Client: My target is copper resistance protein C, a bacterial copper-binding protein, and my binder is a nanobody.

Target sequence: MSYIKTAVALSVGLLFSGLAQAHPKLLSSTPAEGAEGAAPAKIELHFSENLMTKFSGAKLLMTEMPGMSAHSPMPMPAKVSGSDDPKTMVISPNAPLAAGTYQVQWRAVSSDTHPITGNVTFKVK

Starting nanobody: QVQLQESGGGLVQPGGSLRLSCAASGSVSKILGVGWYRQPPGKQREWVATIFTTGEIAYADSVKGRFAISRDNAKNTVYLQMNDLKPEDTAVYYCNAVGRRSPSWGQGTQVTVSS

Predicted complex (target, then binder):
């Protein structure tokens, strides 16, 4: 009886620690935030936690081009997928990206089901 | 290279319809798509709708359900069917190729929605 009660208390302590460590953070991306370069064939977002692919996702928006207002973003057709690394989200444009400024608006969900959102901005020359 | 010409604007009452045309000539096989843009009086130019060469279509939220973009490949022409027009749709409308590094804007076609 006393050993079962002690084991339950330890299990509760471990659950609290697990929940605090399960929130996904964006660690890096390719292209990196603020990068300028050639059109990427794919965009990779690298997170701190394994993602639940079914509940995670992203949108790719073109936010600037010469002669157009930055306040009217254009959604770009793209496929969002996982990879062999379960901490990586891949965004694959359906057609090559033209010169302009792009924003990836992402949503990441890990096993603790706490969604985190953010964005990455890059420029194609 | 590619030349784009807008037409079909006019004066229409609220609730009315217009169809805009964007006729393309020159190197049309090298563009990624055609976008429609508009510049309301005293405001910056804004994106309206795009049809990509892949056939994918996107609309700005303000026109979703009222405007329809389409393409006739035989005529190298993209259409913007505008239904249920509102005074806030009043603008000069432009078409342009998606993905040009140095886009040039034509004269556009004026759409005026007023009673």

Where do they meet?

Consultant: On target loops rich in methionine and proline, roughly Met65 to Pro77 and Asn94 to Ala99. Numbering runs sequentially along each chain, without an antibody scheme. Every structure and binding effect I describe is inferred by computation, not observed.

Client: What does Pro103Lys, in the nanobody's CDR3, do?

Consultant: Predicted binding is about the same, so the starting design remains the incumbent. The proline rests against target Met65 and Pro66, while the lysine finds no steady partner. That contact appears to be dispensable.

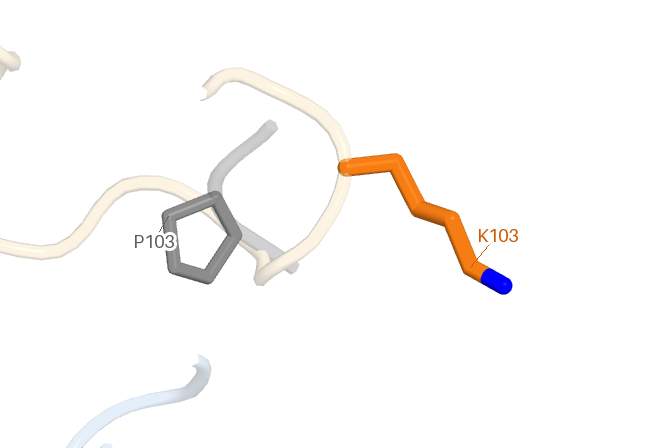
Pro103Lys, with the old binder laid onto the new pose and no target residue near enough to draw; close-ups show old side chains in gray, new ones in orange and target residues in blue. Dashes in these pictures mark polar contacts in a single prediction; only those that persist from model to model count as bonds in the text.

Client: And Arg101Tyr, in the same loop?

Consultant: The calculation has no real preference, and the incumbent stays. The arginine only grazes target Pro66 and Ala99, and the tyrosine makes no lasting contact. An aromatic ring presumably offers little without a surface to lie against.

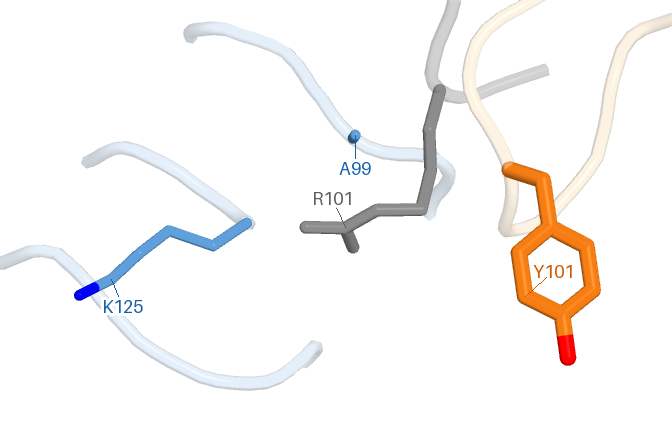
Arg101Tyr, with target Ala99 and Lys125.

Client: How about Phe52Tyr + Ala58Leu, both in CDR2?

Consultant: That is a far poorer predicted binder, and it is set aside. In the incumbent, Phe52 lies against target Met76 and Pro77, and Ala58 against target Pro75. The variant has no reliable pose. An added hydroxyl or a larger aliphatic group could disturb this nonpolar fit, but the round cannot separate them.

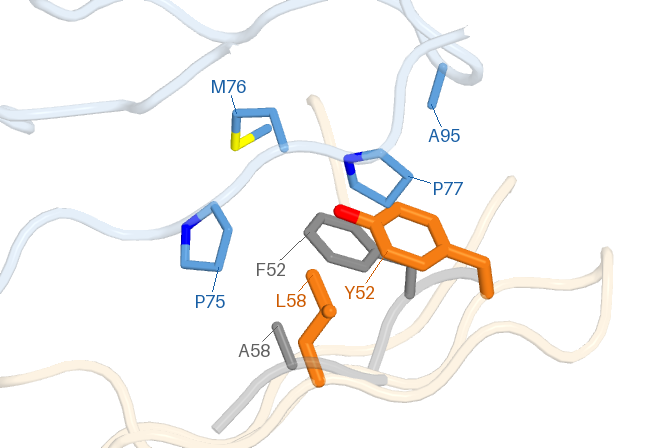
Phe52Tyr + Ala58Leu, with target Pro75, Met76, Pro77 and Ala95.

Client: What happens with Ser102Thr?

Consultant: It comes out level, leaving the incumbent in place. Neither serine nor threonine keeps in touch with the target at this CDR3 position, so the extra methyl group probably has nothing to act on.

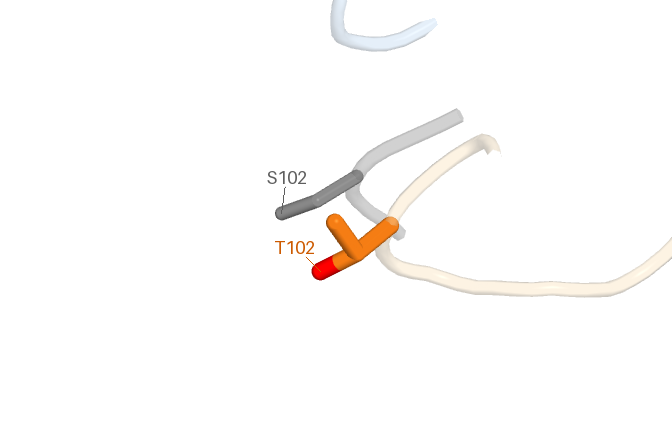
Ser102Thr, with no target residue close enough to draw.

Client: What about Thr50Lys, in CDR2?

Consultant: It is strongly disfavored by the calculation and is dropped. Thr50 sits against target Met74, and with lysine the complex cannot be placed with confidence. My inference is that a long, charged side chain suits this spot badly, since burying a charge beside methionine costs hydration and supplies no opposite charge.

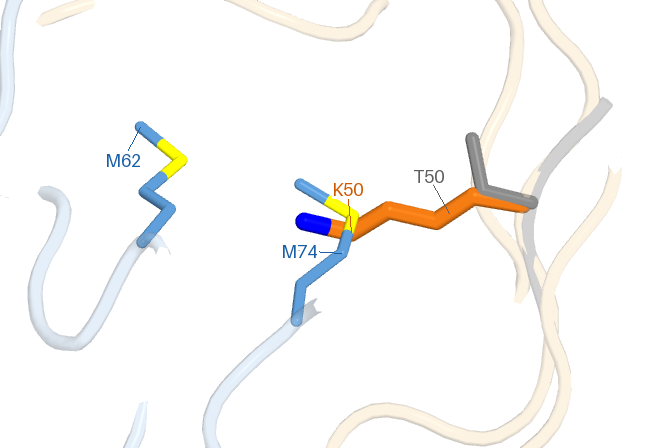
Thr50Lys laid onto the earlier design's pose, with target Met62 and Met74.

Client: How does Phe52Leu + Pro103Leu fare?

Consultant: Predicted binding is much weaker, so the incumbent holds. The original residues contact target Met76 and Pro77, and Met65 and Pro66, respectively, and the variant yields no trustworthy pose. Because position 103 tolerates lysine, I suspect the loss of the flat ring at 52, though neither leucine is tested alone.

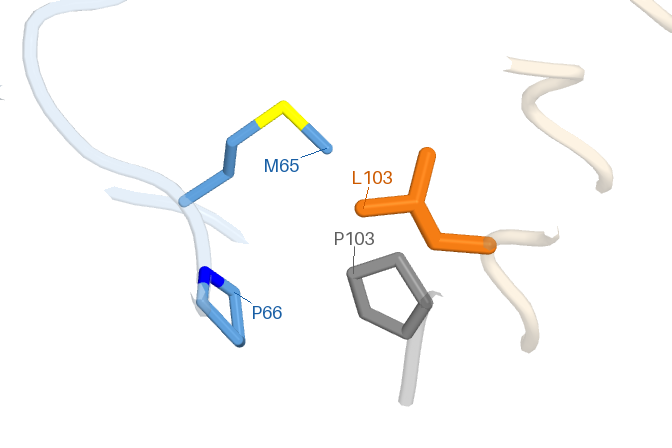
Pro103Leu laid onto the earlier design's pose, with target Met65 and Pro66.

Client: And Ala58Val by itself?

Consultant: It is a better predicted binder and becomes the incumbent. Valine meets target Pro75 just as alanine does, and its two methyl groups plausibly cover the proline ring more fully. Elsewhere, nanobody Leu32 gains contact with target Pro96, and nanobody Gln44 settles against target His71 with a hydrogen bond. Some of the benefit may therefore come from how the whole binder sits.

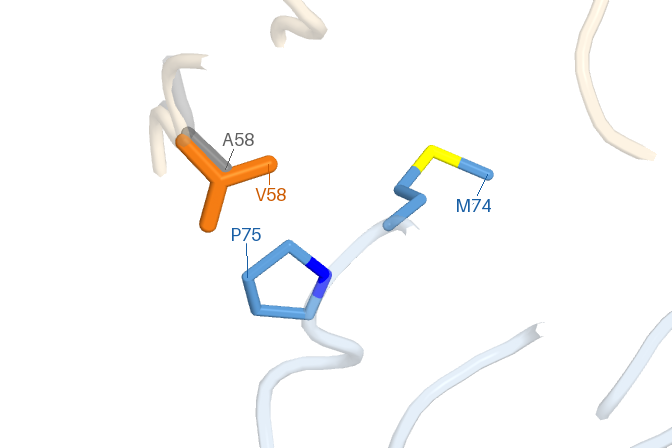
Ala58Val, with target Met74 and Pro75.

Client: From there, what does Phe52His + Val58Ile give?

Consultant: It comes out far behind in the prediction and is not kept. Phe52 on target Met76 and Pro77, and Val58 on target Pro75, give way to a complex with no dependable arrangement. Histidine is smaller and more polar than phenylalanine, and isoleucine is longer than valine; either could be responsible.

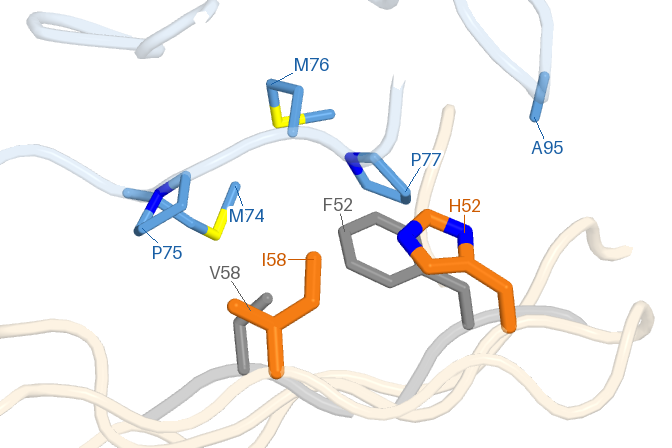
Phe52His + Val58Ile, with target Met74, Pro75, Met76, Pro77 and Ala95.

Client: What about Val58Ile alone?

Consultant: This too is a much poorer predicted binder, so valine stays. Where valine rests on target Pro75, a single extra carbon leaves no convincing pose. That suggests a tight size limit, with room for alanine or valine but not isoleucine. It also means the previous round tells us little about histidine at 52, since isoleucine alone suffices for a large drop.

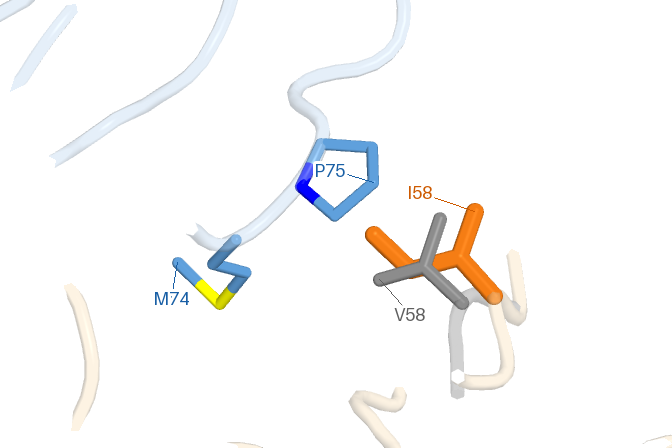
Val58Ile, with target Met74 and Pro75.

Client: What comes of Glu56Leu + Pro103Glu?

Consultant: The calculation disfavors the pair heavily, and the incumbent is unchanged. Glu56, in CDR2, lies along target Pro77 and hydrogen-bonds to target Asn94, while Pro103 touches target Met65 and Pro66. The variant's placement is unresolved. Leucine's side chain cannot form that hydrogen bond, and glutamate at 103 brings charge toward a nonpolar patch, so both are suspects.

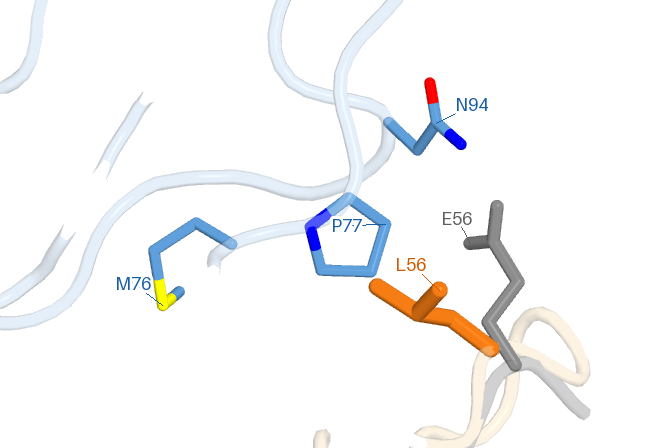
Glu56Leu laid onto the earlier design's pose, with target Met76, Pro77 and Asn94.

Client: What is the result for Pro103Trp?

Consultant: Predicted binding is essentially unchanged, and proline is retained. Tryptophan keeps the contacts with target Met65 and Pro66, extends to Met62 and Ala98, and hydrogen-bonds to the backbone of target Ala99. Nanobody Phe52 also picks up target Met74, while nanobody Leu32 loses target Pro96. The contacts don't explain why this broader footprint brings no gain.

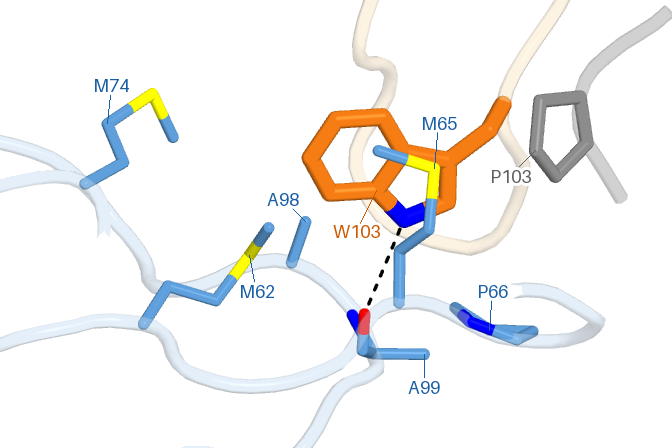
Pro103Trp, with target Met62, Met65, Pro66, Met74, Ala98 and Ala99.

Client: And Phe52Trp?

Consultant: It comes out behind in the prediction, so phenylalanine stays. Tryptophan still lies on target Met76 and Pro77, but the pose moves. Nanobody Leu32 trades target Pro96 for Ala95, and nanobody Gln44 loses both its packing and its hydrogen bond with target His71. The larger ring seems to be accommodated only by displacing the binder.

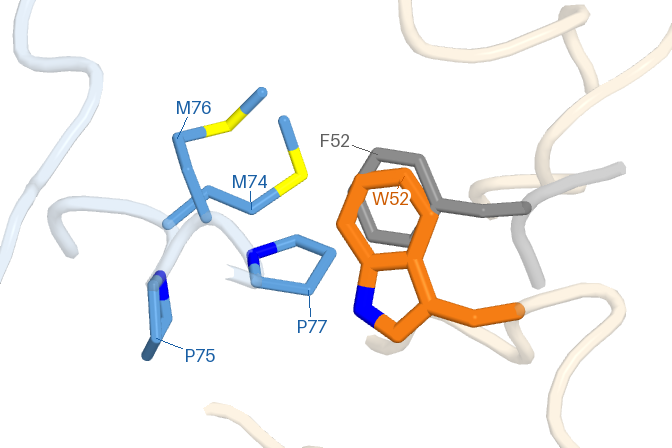
Phe52Trp, with target Met74, Pro75, Met76 and Pro77.

Client: How does Phe52Val + Val58Tyr do?

Consultant: Predicted binding is far weaker, and the pair is discarded. The ring on target Met76 and Pro77 shrinks to a valine, the valine on target Pro75 grows to a ring, and no credible pose remains. Tyrosine would exceed the apparent size limit at 58, although the mutation at 52 may contribute too.

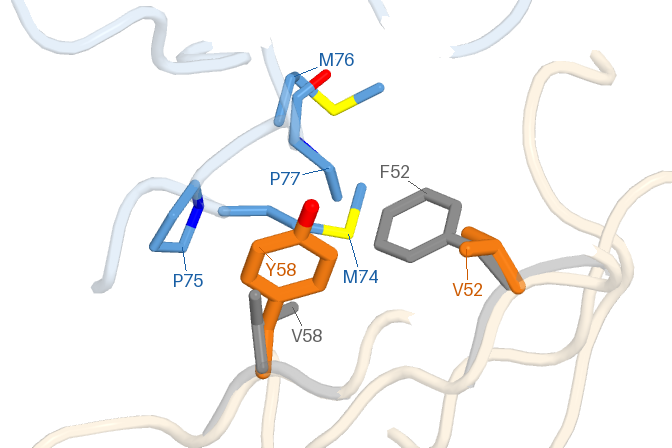
Phe52Val + Val58Tyr laid onto the earlier design's pose, with target Met74, Pro75, Met76 and Pro77.

Client: What does Gly99Leu do in CDR3?

Consultant: It is favored by the calculation and joins Val58 in the new incumbent. Glycine brushes target Ala98, and leucine only brushes Ala98 and Ala99, so direct packing explains little. Next door, however, nanobody Arg100 gains a hydrogen bond with target Ala99, backbone to backbone. Nanobody Trp47 exchanges packing on target Ser72 and Pro73 for a backbone hydrogen bond to Ser72. Nanobody Phe52 gains target Met74, and nanobody Leu32 leaves target Pro96. Replacing a flexible glycine may steady CDR3 in a shape that pairs with the target's backbone.

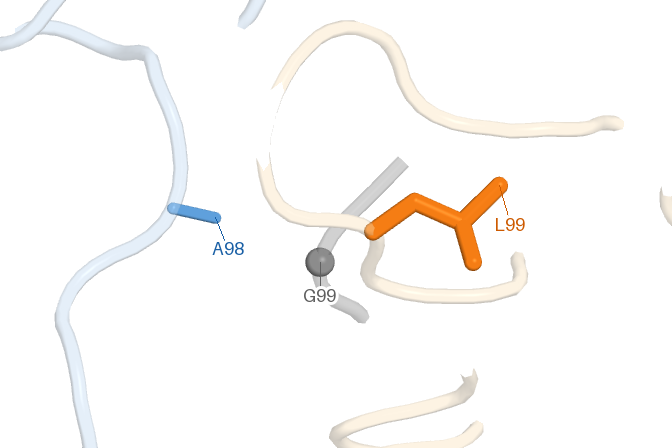
Gly99Leu, with target Ala98.

Client: What about Thr54Pro + Asn96Asp?

Consultant: That falls well behind in the prediction, a large loss, and is not carried forward. Thr54 in CDR2 lightly touches target Asn94 and Ala95, and Asn96 in CDR3 lightly touches target Met65; neither replacement holds a contact. Nanobody Phe52 loses target Met74, while nanobody Leu32, Tyr37 and Trp47 gain target Pro96, Met74 and Pro73, respectively. These shifts hardly account for the size of the drop. Proline might distort CDR2, or aspartate might put a charge in a sheltered spot.

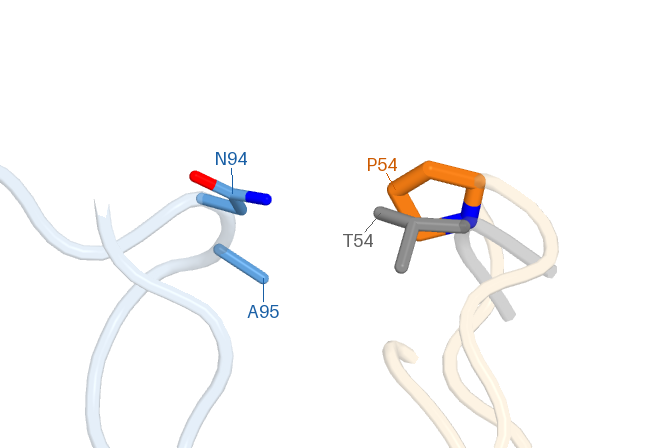
Thr54Pro, with target Asn94 and Ala95.

Client: And Gly33Ala + Glu56Asp?

Consultant: The pair comes out ahead in the prediction and is added to the incumbent. Position 33, in CDR1, has no steady target contact before or after. Aspartate at 56 preserves glutamate's contact with target Pro77 and its hydrogen bond to target Asn94, so the contacts don't reveal the cause. Alanine could stiffen the nanobody, or the shorter acid could give up less freedom on binding, but neither can be credited separately.

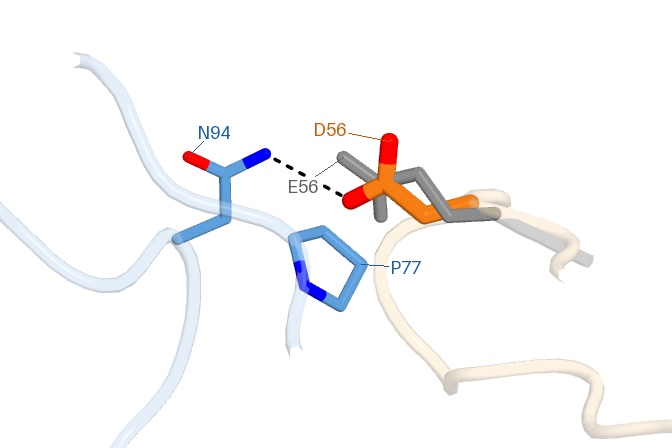
Glu56Asp, with target Pro77 and Asn94.

Client: What happens with Arg100Val?

Consultant: It is neither a better nor a poorer predicted binder, so arginine stays. Both residues make the same hydrogen bond from the CDR3 main chain to the main chain of target Ala99. Since that bond involves no side chain, the indifference makes sense.

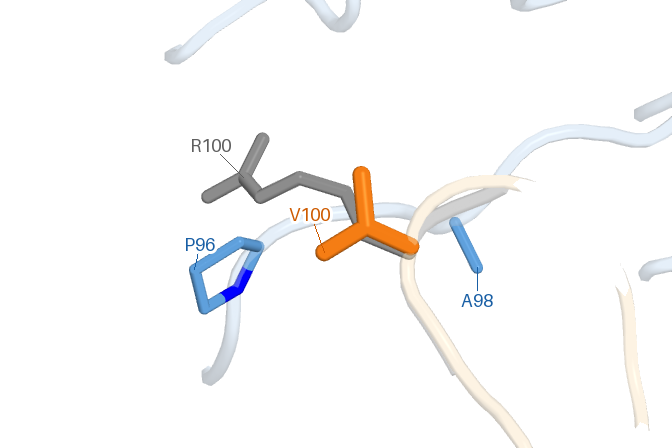
Arg100Val, with target Pro96 and Ala98.

Client: Which design is best overall?

Consultant: The one carrying Gly33Ala + Glu56Asp + Ala58Val + Gly99Leu. It is a far better predicted binder than the starting nanobody, and its interface is modelled with confidence.

Its sequence: QVQLQESGGGLVQPGGSLRLSCAASGSVSKILAVGWYRQPPGKQREWVATIFTTGDIVYADSVKGRFAISRDNAKNTVYLQMNDLKPEDTAVYYCNAVLRRSPSWGQGTQVTVSS

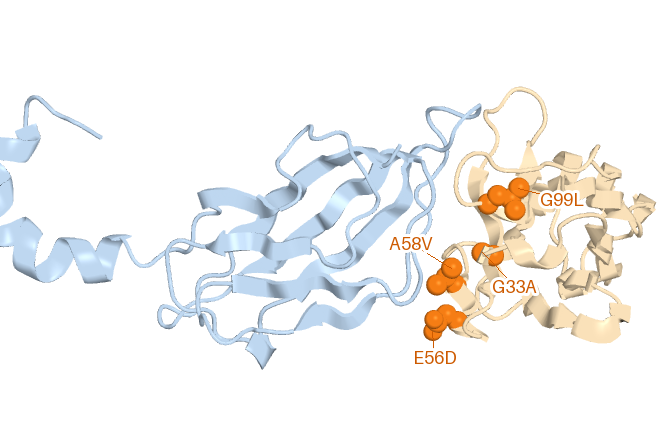
The whole final complex, with the target in pale blue, the binder in pale orange and side chains that differ from the start as orange spheres.

Client: So what does this target want from a binder?

Consultant: The predictions favor closely fitted, largely nonpolar side chains against its methionines and prolines. The nanobody's framework supplies much of that surface: Tyr37 and Trp105 meet target Met65 and Met68, Arg45 lies against target Met68, and Trp47 covers target Met74 and Pro75. Those positions are never varied here, so their role rests on the structure alone.

CDR2 looks the most selective. The predictions favor the compact, uncharged Thr50 by target Met74, phenylalanine at 52 over target Met76 and Pro77, and an acid at 56 that hydrogen-bonds to target Asn94, with aspartate favored in company with nanobody Ala33. At 58 they prefer valine, even though it is not among the final model's main contacts.

In CDR3 they favor leucine over glycine at 99, along with the backbone pairing between nanobody position 100 and target Ala99. Nanobody Asn96 and Pro103 also rest on target Met65, but the single mutations tried at 100 through 103 make little difference.

The calculations argue against lysine at 50, tryptophan at 52, anything larger than valine at 58, and Thr54Pro + Asn96Asp together. The other replacements of Phe52, and leucine at 56, appear only in disfavored pairs, so they call for caution without being individually ruled out.